# Substitutions in an antibody against arsenate reductase

The target was an arsenate reductase from Alphaproteobacteria, or possibly one domain of it. The binder, an antibody Fv, sat where a helix meets several strands and their neighboring loops. All structures and changes in binding described here came from computation, not experiment.

Target sequence: MEYSLIYYPKCSTCVKGLALLHEHGMKPQLINYMTEGLSETQIAQIGRMIGSVRAIIREKTAIEKGVELDQSDDALIAAIVSDLSLLQRPILIKVDEAIVGRPIEAMLALK

Starting heavy and light chains: VH: EVQLVQSGAEVKKPGESLKISCKGSGYDFTSYLIGWVRQMPGKGLEWMGIINPGFSSTRYSPSFQGQVTISADKSISTAYLQWSSLKASDTAMYYCARTDFYYLAMDFWGQGTLVTVSS VL: DIQMTQSPSSLSASVGDRVTITCRASQSIRSDLNWYQQKPGKAPKLLIYAASNLESGVPSRFSGSGSGTDFTLTISSLQPEDFATYYCQQYYSEPLTFGQGTKVEVK

Modelled complex:
Amino acid sequence: MEYSLIYYPKCSTCVKGLALLHEHGMKPQLINYMTEGLSETQIAQIGRMIGSVRAIIREKTAIEKGVELDQSDDALIAAIVSDLSLLQRPILIKVDEAIVGRPIEAMLALK
Amino acid sequence: EVQLVQSGAEVKKPGESLKISCKGSGYDFTSYLIGWVRQMPGKGLEWMGIINPGFSSTRYSPSFQGQVTISADKSISTAYLQWSSLKASDTAMYYCARTDFYYLAMDFWGQGTLVTVSS
Amino acid sequence: DIQMTQSPSSLSASVGDRVTITCRASQSIRSDLNWYQQKPGKAPKLLIYAASNLESGVPSRFSGSGSGTDFTLTISSLQPEDFATYYCQQYYSEPLTFGQGTKVEVK
Repeated sequence: MEYSLIYYPKCSTCVKGLALLHEHGMKPQLINYMTEGLSETQIAQIGRMIGSVRAIIREKTAIEKGVELDQSDDALIAAIVSDLSLLQRPILIKVDEAIVGRPIEAMLALK
Repeated sequence: EVQLVQSGAEVKKPGESLKISCKGSGYDFTSYLIGWVRQMPGKGLEWMGIINPGFSSTRYSPSFQGQVTISADKSISTAYLQWSSLKASDTAMYYCARTDFYYLAMDFWGQGTLVTVSS
Repeated sequence: DIQMTQSPSSLSASVGDRVTITCRASQSIRSDLNWYQQKPGKAPKLLIYAASNLESGVPSRFSGSGSGTDFTLTISSLQPEDFATYYCQQYYSEPLTFGQGTKVEVK
């Protein structure tokens, strides 16, 4: 599988994003991260591939849950591992590259 | 302490399938990429493709797209290279190599798996 | 695809010689180049990454230089264990590509 998609089926952006990818001939392996989980190593890799751990946090959710966004990358990664609802989605992965699908069209850059 | 140990040499006939393995140890297997490199007898190195074992995301050289399948099982720290139907021209040494994210540098290599395909 | 052309294809040298191997890319690859050494019957070994950075455990007689399209691997004083084939490899774009190799042989 050339692509993997960090995906949550109850997230409308994820559903629309997947439809857009299929429309462009991209067929990612789906990772339903809320049920399958993600390791600290996996989350760190996503942060590294995107170039920002802050960019993979759902900022509104973090604020609602009292997670400080000014923490170190290691602390933010640990917070996401402890509560995967903090992870932004969808995220498209192509080996050593990743992109947050917000807007969903951004993911087409990895075609 | 970092090691990549590949499965043993194979002697096959054209049309047979084959799956060879590369087991990593001494590091966090999902923290690196795994590349596959072919070396035909007396020839240079050819990049075949690469996998991110953490996400099972793969990329192939155009020369090998559709010719092989690269996969990984992170639960046993193992990457695989697979043919559905071998050709005599697949006779070569096959290396796996640990590959970093920043320089795509292959810093640790397996010992190689010699695949011989002849009738 | 980016073609990598090494020069020379082979050379003969004596212990103590300064050896220079060049690698030319078919287009600019900035400094996105790695060098490997391979001895007969052995897996390749990483020597240099990102054109000029010496890999840990590699002797300081090895050095790399260059950017853009023209790159050089230098062995300042050839040792008996340095007789091998050397490969450059670009990572500027996929597919990753190797040079055809330079065989360094005993004179």

Residues are numbered sequentially along each chain, not by an antibody convention. The target's helix presented T41, Q42, Q45, I46, R48 and M49. Beside it lay the nonpolar I6, I31, I93 and V95, the N-terminal stretch from M1 to S4, and the charged K94, D96 and E97. Each mutant was compared with the parent sequence, meaning the best design up to that point.

## Heavy S31→A + S57→Q

Heavy S31, in CDR-H1, only grazed target T41 and Q45. Heavy S57, in CDR-H2, hydrogen-bonded to the backbone of target E2 and V95 and rested against V95. With alanine and glutamine in their places, predicted binding was weaker, and the parent sequence stayed.

Heavy A31 made a backbone hydrogen bond to target R48. Heavy Q57 lay along target E2, Y3, S4, I93 and V95, bonding to S4 and the V95 backbone. However, heavy F55 lost touch with target I6, and heavy T58 lost a hydrogen bond to target M1. The longer glutamine may have displaced its neighbors, though the two substitutions cannot be judged separately.

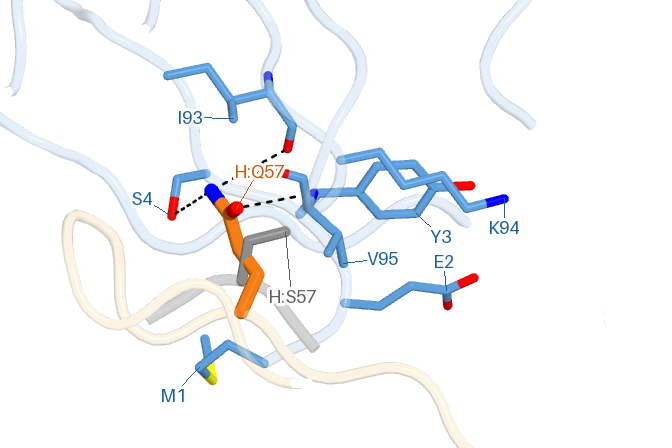
Heavy S57→Q near target M1 to S4 and I93 to V95, with the old side chain gray, the new one orange and target residues blue. The close-ups each come from a single predicted structure, whose polar contacts are dashed; the text counts only contacts that most of the models share.

## Heavy Y102→F

Heavy Y102, in CDR-H3, leaned against target R48. Phenylalanine removed only its hydroxyl, yet predicted binding was far weaker and the mutant was dropped. No reliable bound arrangement emerged. A less polar ring might suit arginine less well, but the tyrosine had shown no hydrogen bond to the target, so the contacts leave this unexplained.

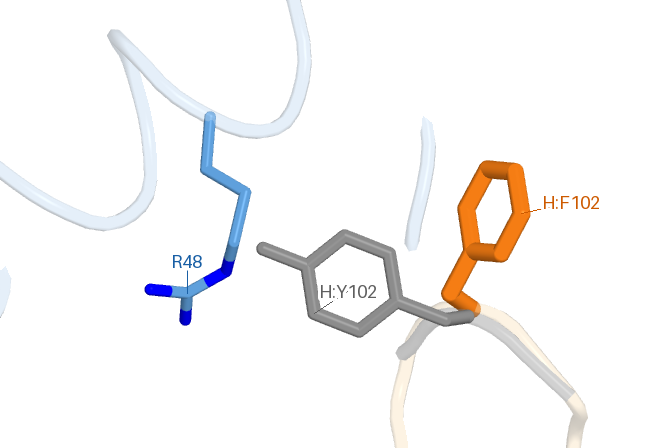
Heavy Y102→F beside target R48, laid onto the parent's pose.

## Heavy G54→R + F101→Y

Heavy G54 bonded through its backbone to target Q42, while heavy F101 touched target Q45, M49 and D96. The double mutant had much weaker predicted binding and was set aside. It could not be placed on the target with confidence. Both substitutions added bulk, and arginine may also have disturbed a turn that relied on glycine's flexibility, but this mutant alone could not assign the blame.

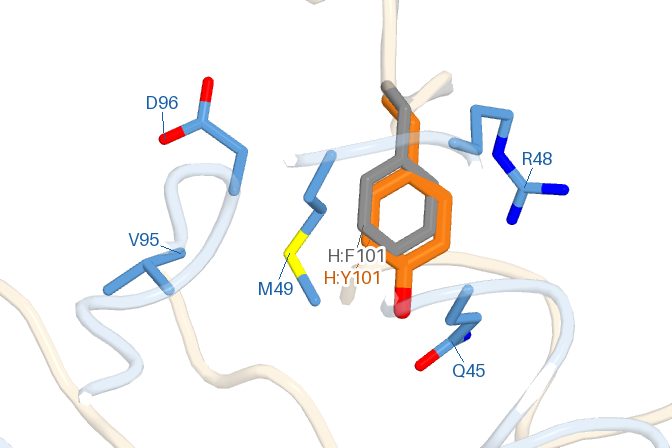
Heavy F101→Y near target Q45, R48, M49, V95 and D96, overlaid on the parent's pose.

## Heavy F101→W

Tryptophan replaced the heavy F101 ring that lay against target Q45, M49 and D96. Predicted binding weakened sharply, leaving the parent sequence in place. The model gave no dependable complex, perhaps because the double ring was too large for the space between the helix and the D96 loop.

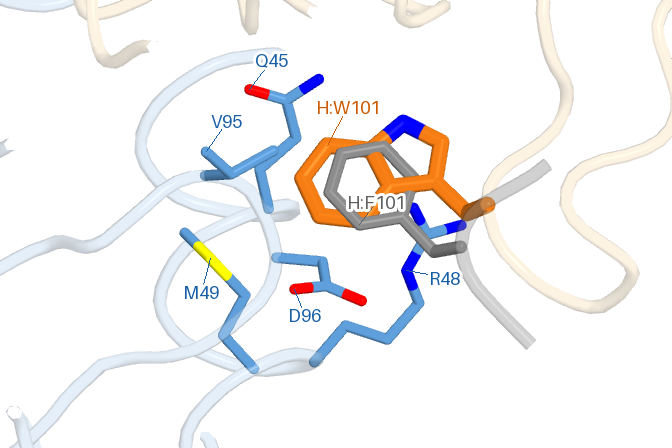
Heavy F101→W with target Q45, R48, M49, V95 and D96.

## Heavy I50→W

Heavy I50 made a nonpolar contact with target V95, and the mutant carried tryptophan there. It was predicted to bind far more weakly and was discarded. Its position on the target was uncertain. Heavy L33, N52 and S57 also surrounded that valine, so there was probably little room for an indole ring.

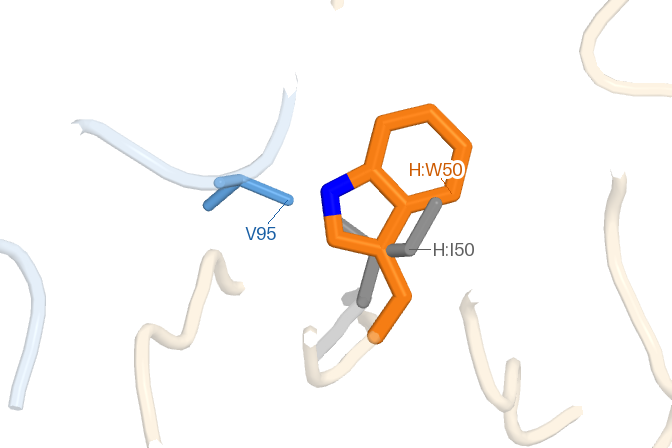
Heavy I50→W next to target V95.

## Heavy F55→L

Heavy F55 nestled among target I6, I31, Q42, Q45, I46 and I93, and its backbone bonded to target S4. With leucine, predicted binding was much weaker, so phenylalanine remained. No trustworthy complex was obtained. Leucine is also hydrophobic, but it probably could not fill this pocket as the broad ring did.

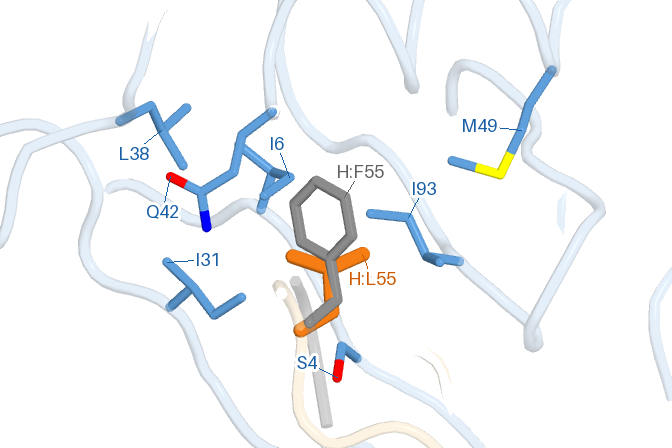
Heavy F55→L among target S4, I6, I31, L38, Q42, M49 and I93, superimposed on the parent's pose.

## Heavy F101→Y

This time tyrosine alone replaced heavy F101, the neighbor of target Q45, M49 and D96. Predicted binding was weaker, and the substitution was not kept.

Heavy Y101 retained those contacts and added a hydrogen bond to target Q45. Heavy D28, F55 and R59 also gained contacts, with target T41, M49 and V95 respectively. These gains do not account for the result, though the hydroxyl may have been costly to bury in a tight space. The milder loss here suggests that heavy G54→R had added harm in the earlier pair.

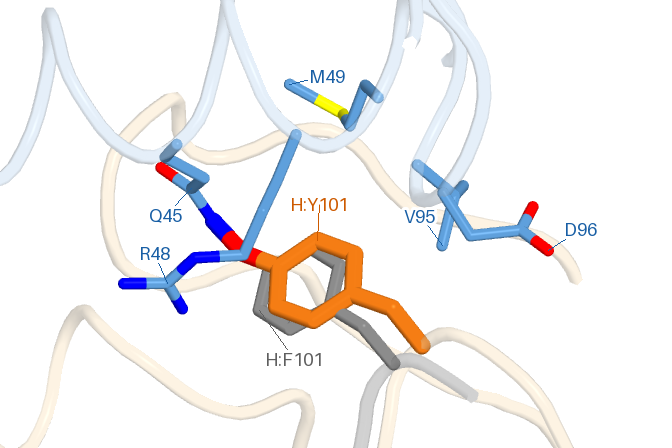
Heavy F101→Y with target Q45, R48, M49, V95 and D96.

## Heavy F55→I

Isoleucine took the place of heavy F55 in the pocket lined by target I6, I31, I46 and I93. The mutant was rejected with far weaker predicted binding. Its bound geometry was unresolved. As with leucine, nonpolar character was apparently insufficient without the ring's size and flat shape.

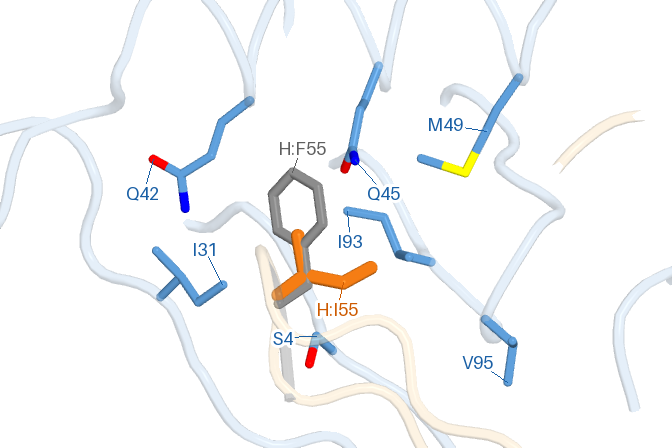
Heavy F55→I near target S4, I31, Q42, Q45, M49, I93 and V95, laid onto the parent's pose.

## Heavy F55→N

Besides those isoleucines, heavy F55 touched target Q42 and Q45, and here it became the polar asparagine. Predicted binding again weakened greatly, and the parent sequence stood. The complex could not be modelled reliably. A small amide would probably leave the pocket underfilled and find few hydrogen-bond partners in its nonpolar interior.

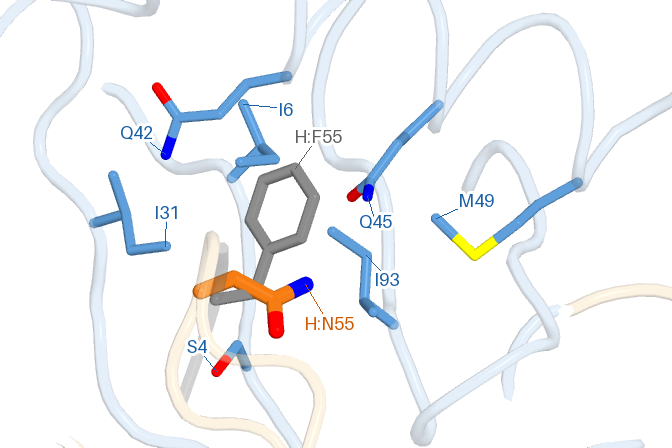
Heavy F55→N among target S4, I6, I31, Q42, Q45, M49 and I93, overlaid on the parent's pose.

## Heavy F101→I

Heavy F101, against target Q45, M49 and D96, was changed to isoleucine. Predicted binding was far stronger, and this mutant became the parent sequence.

Heavy I101 itself touched only target Q45. Elsewhere, heavy N52 gained a hydrogen bond to Q45, heavy F55 reached target M49, and heavy D28 settled against target T41. A compact aliphatic side chain may have let the loops seat more comfortably, which would fit the losses with the larger tyrosine and tryptophan.

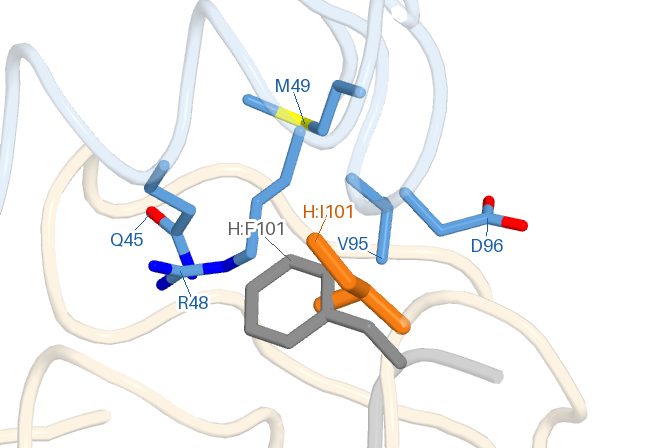
Heavy F101→I with target Q45, R48, M49, V95 and D96.

## Heavy I50→Y + Y102→W

Larger aromatics replaced heavy I50, which touched target V95, and heavy Y102, which touched target R48. Together they made predicted binding far weaker, and neither was carried forward. No convincing bound structure resulted. The earlier heavy I50→W mutant makes crowding at position 50 a plausible cause, without ruling out a contribution from position 102.

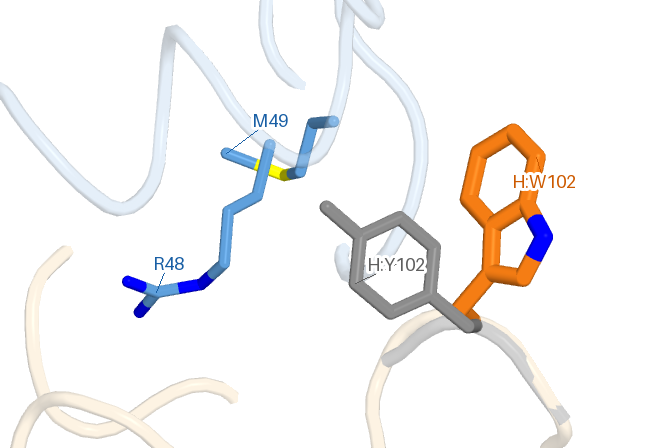
Heavy Y102→W beside target R48 and M49, superimposed on the parent's pose.

## Light E94→K

Light E94, in CDR-L3, held its negative charge close to the likewise negative target D96. Lysine reversed that charge. Stronger binding was predicted, and the substitution joined heavy I101 in the parent sequence.

Light K94 formed salt bridges with target D96 and E97, while heavy R59 lost a contact with target V95. Turning repulsion into attraction at this acidic patch was the likely source of the gain.

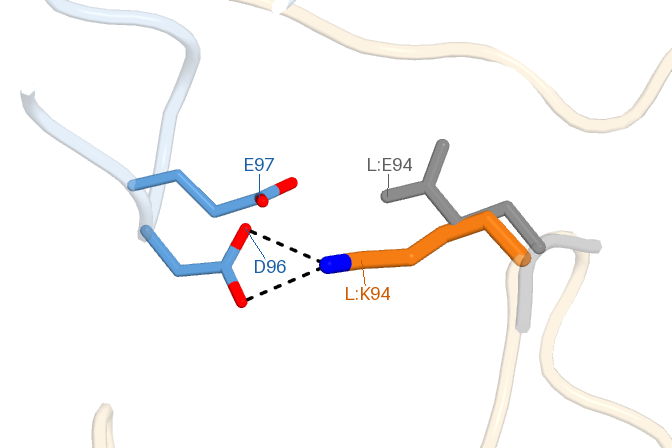
Light E94→K facing target D96 and E97.

## Heavy I101→L + Y102→W

In the parent sequence, heavy I101 met target Q45 and heavy Y102 met target R48. With leucine and tryptophan, predicted binding was essentially unchanged, so the parent was retained.

Heavy L101 spread across target Q45, R48, M49 and D96, and heavy W102 kept the R48 contact. Both seemed tolerable, although opposite effects could have cancelled. That points further toward position 50 as the problem in heavy I50→Y + Y102→W.

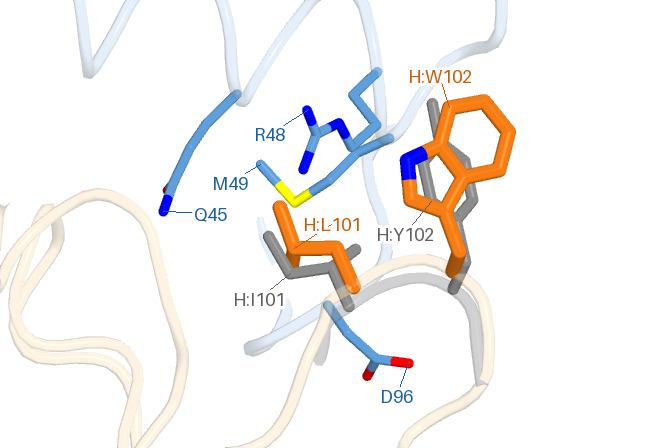
Heavy I101→L + Y102→W with target Q45, R48, M49 and D96.

## Heavy S31→A + S57→L

Heavy S31 brushed target T41, Q45 and R48, and heavy S57 still bonded to the backbone of target E2 and V95. Alanine and leucine at these positions strengthened predicted binding, and both entered the parent sequence.

Heavy A31 made a backbone hydrogen bond to target Q45. Heavy L57 gave up the serine's bonds but covered target M1, E2, Y3, S4, I93 and V95. Salt bridges appeared from heavy R59 to target E97 and from heavy D100 to target R48, which heavy I101 now also touched. Heavy D28 and L33 lost packing against target T41 and V95 respectively, and heavy F55 lost its bond to target S4.

Leucine may have suited this partly nonpolar surface better than glutamine had. However, the parent had changed since that mutant, and neither substitution was tested alone, so the credit belongs to the pair.

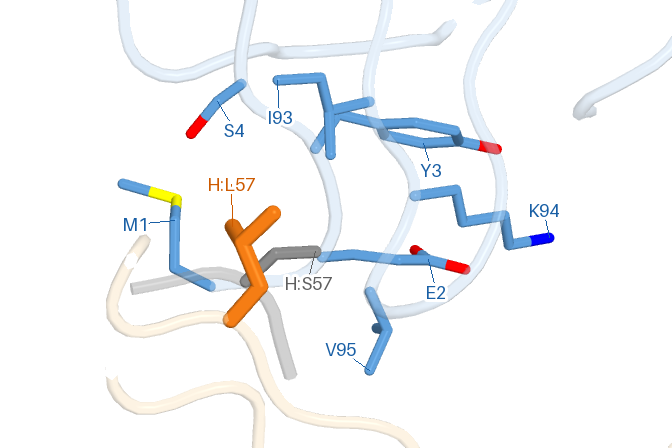
Heavy S57→L along target M1 to S4 and I93 to V95.

## Heavy L104→R

Heavy L104 rested against target D96, and arginine put a positive charge there. Predicted binding stayed about level, and leucine was kept.

Heavy R104 formed a salt bridge with target D96 and bonded to its backbone, and heavy L33 gained contact with the same residue. Meanwhile heavy Y102 parted from target R48. That loss may have offset the gains, or light K94 may already have supplied the useful countercharge.

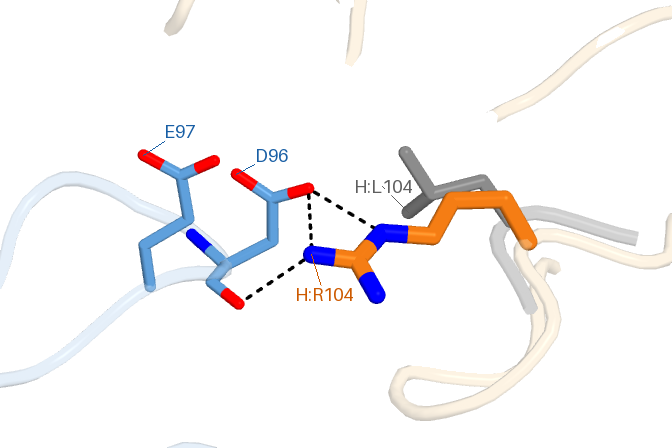
Heavy L104→R near target D96 and E97.

## Heavy D28→Q

Heavy D28, hydrogen-bonded to target T41, became glutamine. This made little difference to predicted binding and was not adopted. Heavy Q28 made only glancing contact with T41, suggesting that the original bond, probably exposed to competing water, contributed little.

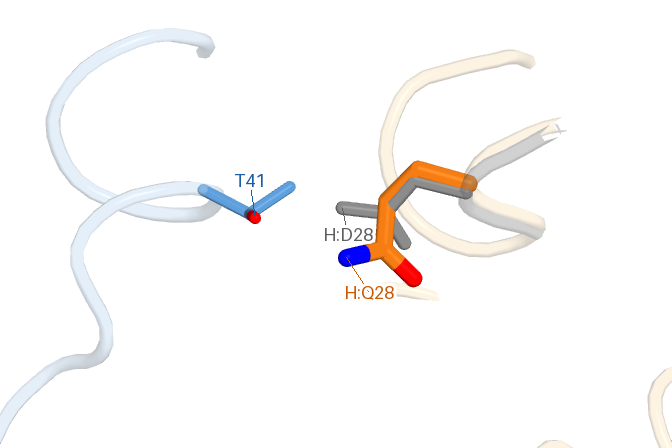
Heavy D28→Q beside target T41.

## Heavy L57→Y

Tyrosine replaced heavy L57, which spanned target M1 to S4, I93 and V95. Predicted binding was far weaker, and leucine stayed. The mutant had no well-defined placement on the target. A long, rigid ring probably could not fit a space that had accommodated serine, glutamine and leucine.

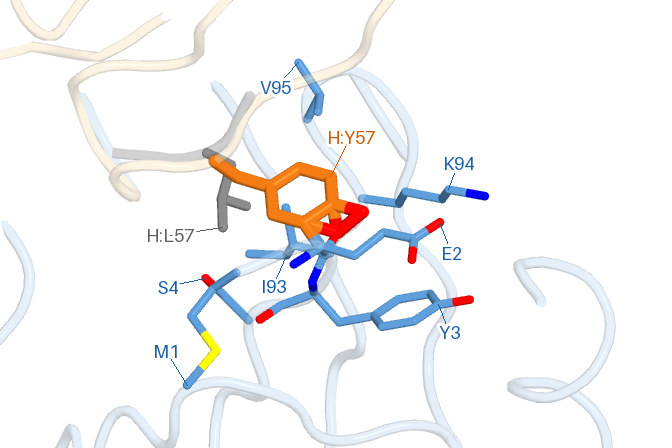
Heavy L57→Y near target M1 to S4 and I93 to V95.

## The final design

The best design carried heavy S31→A + S57→L + F101→I and light E94→K. Its predicted binding was far stronger than that of the starting antibody, and its interface was modelled with confidence.

Final heavy and light chains: VH: EVQLVQSGAEVKKPGESLKISCKGSGYDFTAYLIGWVRQMPGKGLEWMGIINPGFSLTRYSPSFQGQVTISADKSISTAYLQWSSLKASDTAMYYCARTDIYYLAMDFWGQGTLVTVSS VL: DIQMTQSPSSLSASVGDRVTITCRASQSIRSDLNWYQQKPGKAPKLLIYAASNLESGVPSRFSGSGSGTDFTLTISSLQPEDFATYYCQQYYSKPLTFGQGTKVEVK

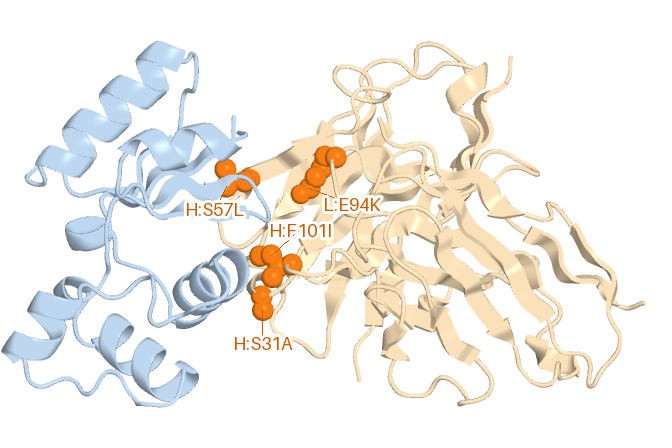
The whole final complex, with the target pale blue, the antibody pale orange and side chains that differ from the start as orange spheres.

## What this target wants from a binder

The predictions favored an interface anchored by phenylalanine at heavy 55, filling the pocket around target I31, I46 and I93. They favored a compact aliphatic residue at heavy 101 against the target's Q45 helix, and a positive charge at light 94 facing target D96 and E97. Leucine at heavy 57, together with alanine at heavy 31, suited the surface from the target's N-terminus to V95. Isoleucine was best left at heavy 50 and glycine at heavy 54. Beside target R48, heavy 102 did well as tyrosine, and tryptophan was tolerated alongside heavy L101.

The predictions argued against smaller side chains at heavy 55, bulky aromatics at heavy 50, 57 and 101, phenylalanine at heavy 102, and an acidic residue facing target D96. An extra salt bridge from heavy 104 brought no net gain, and the hydrogen bond from heavy 28 appeared dispensable. Overall, the predictions favored a close fit and well-placed complementary charge over simply adding contacts.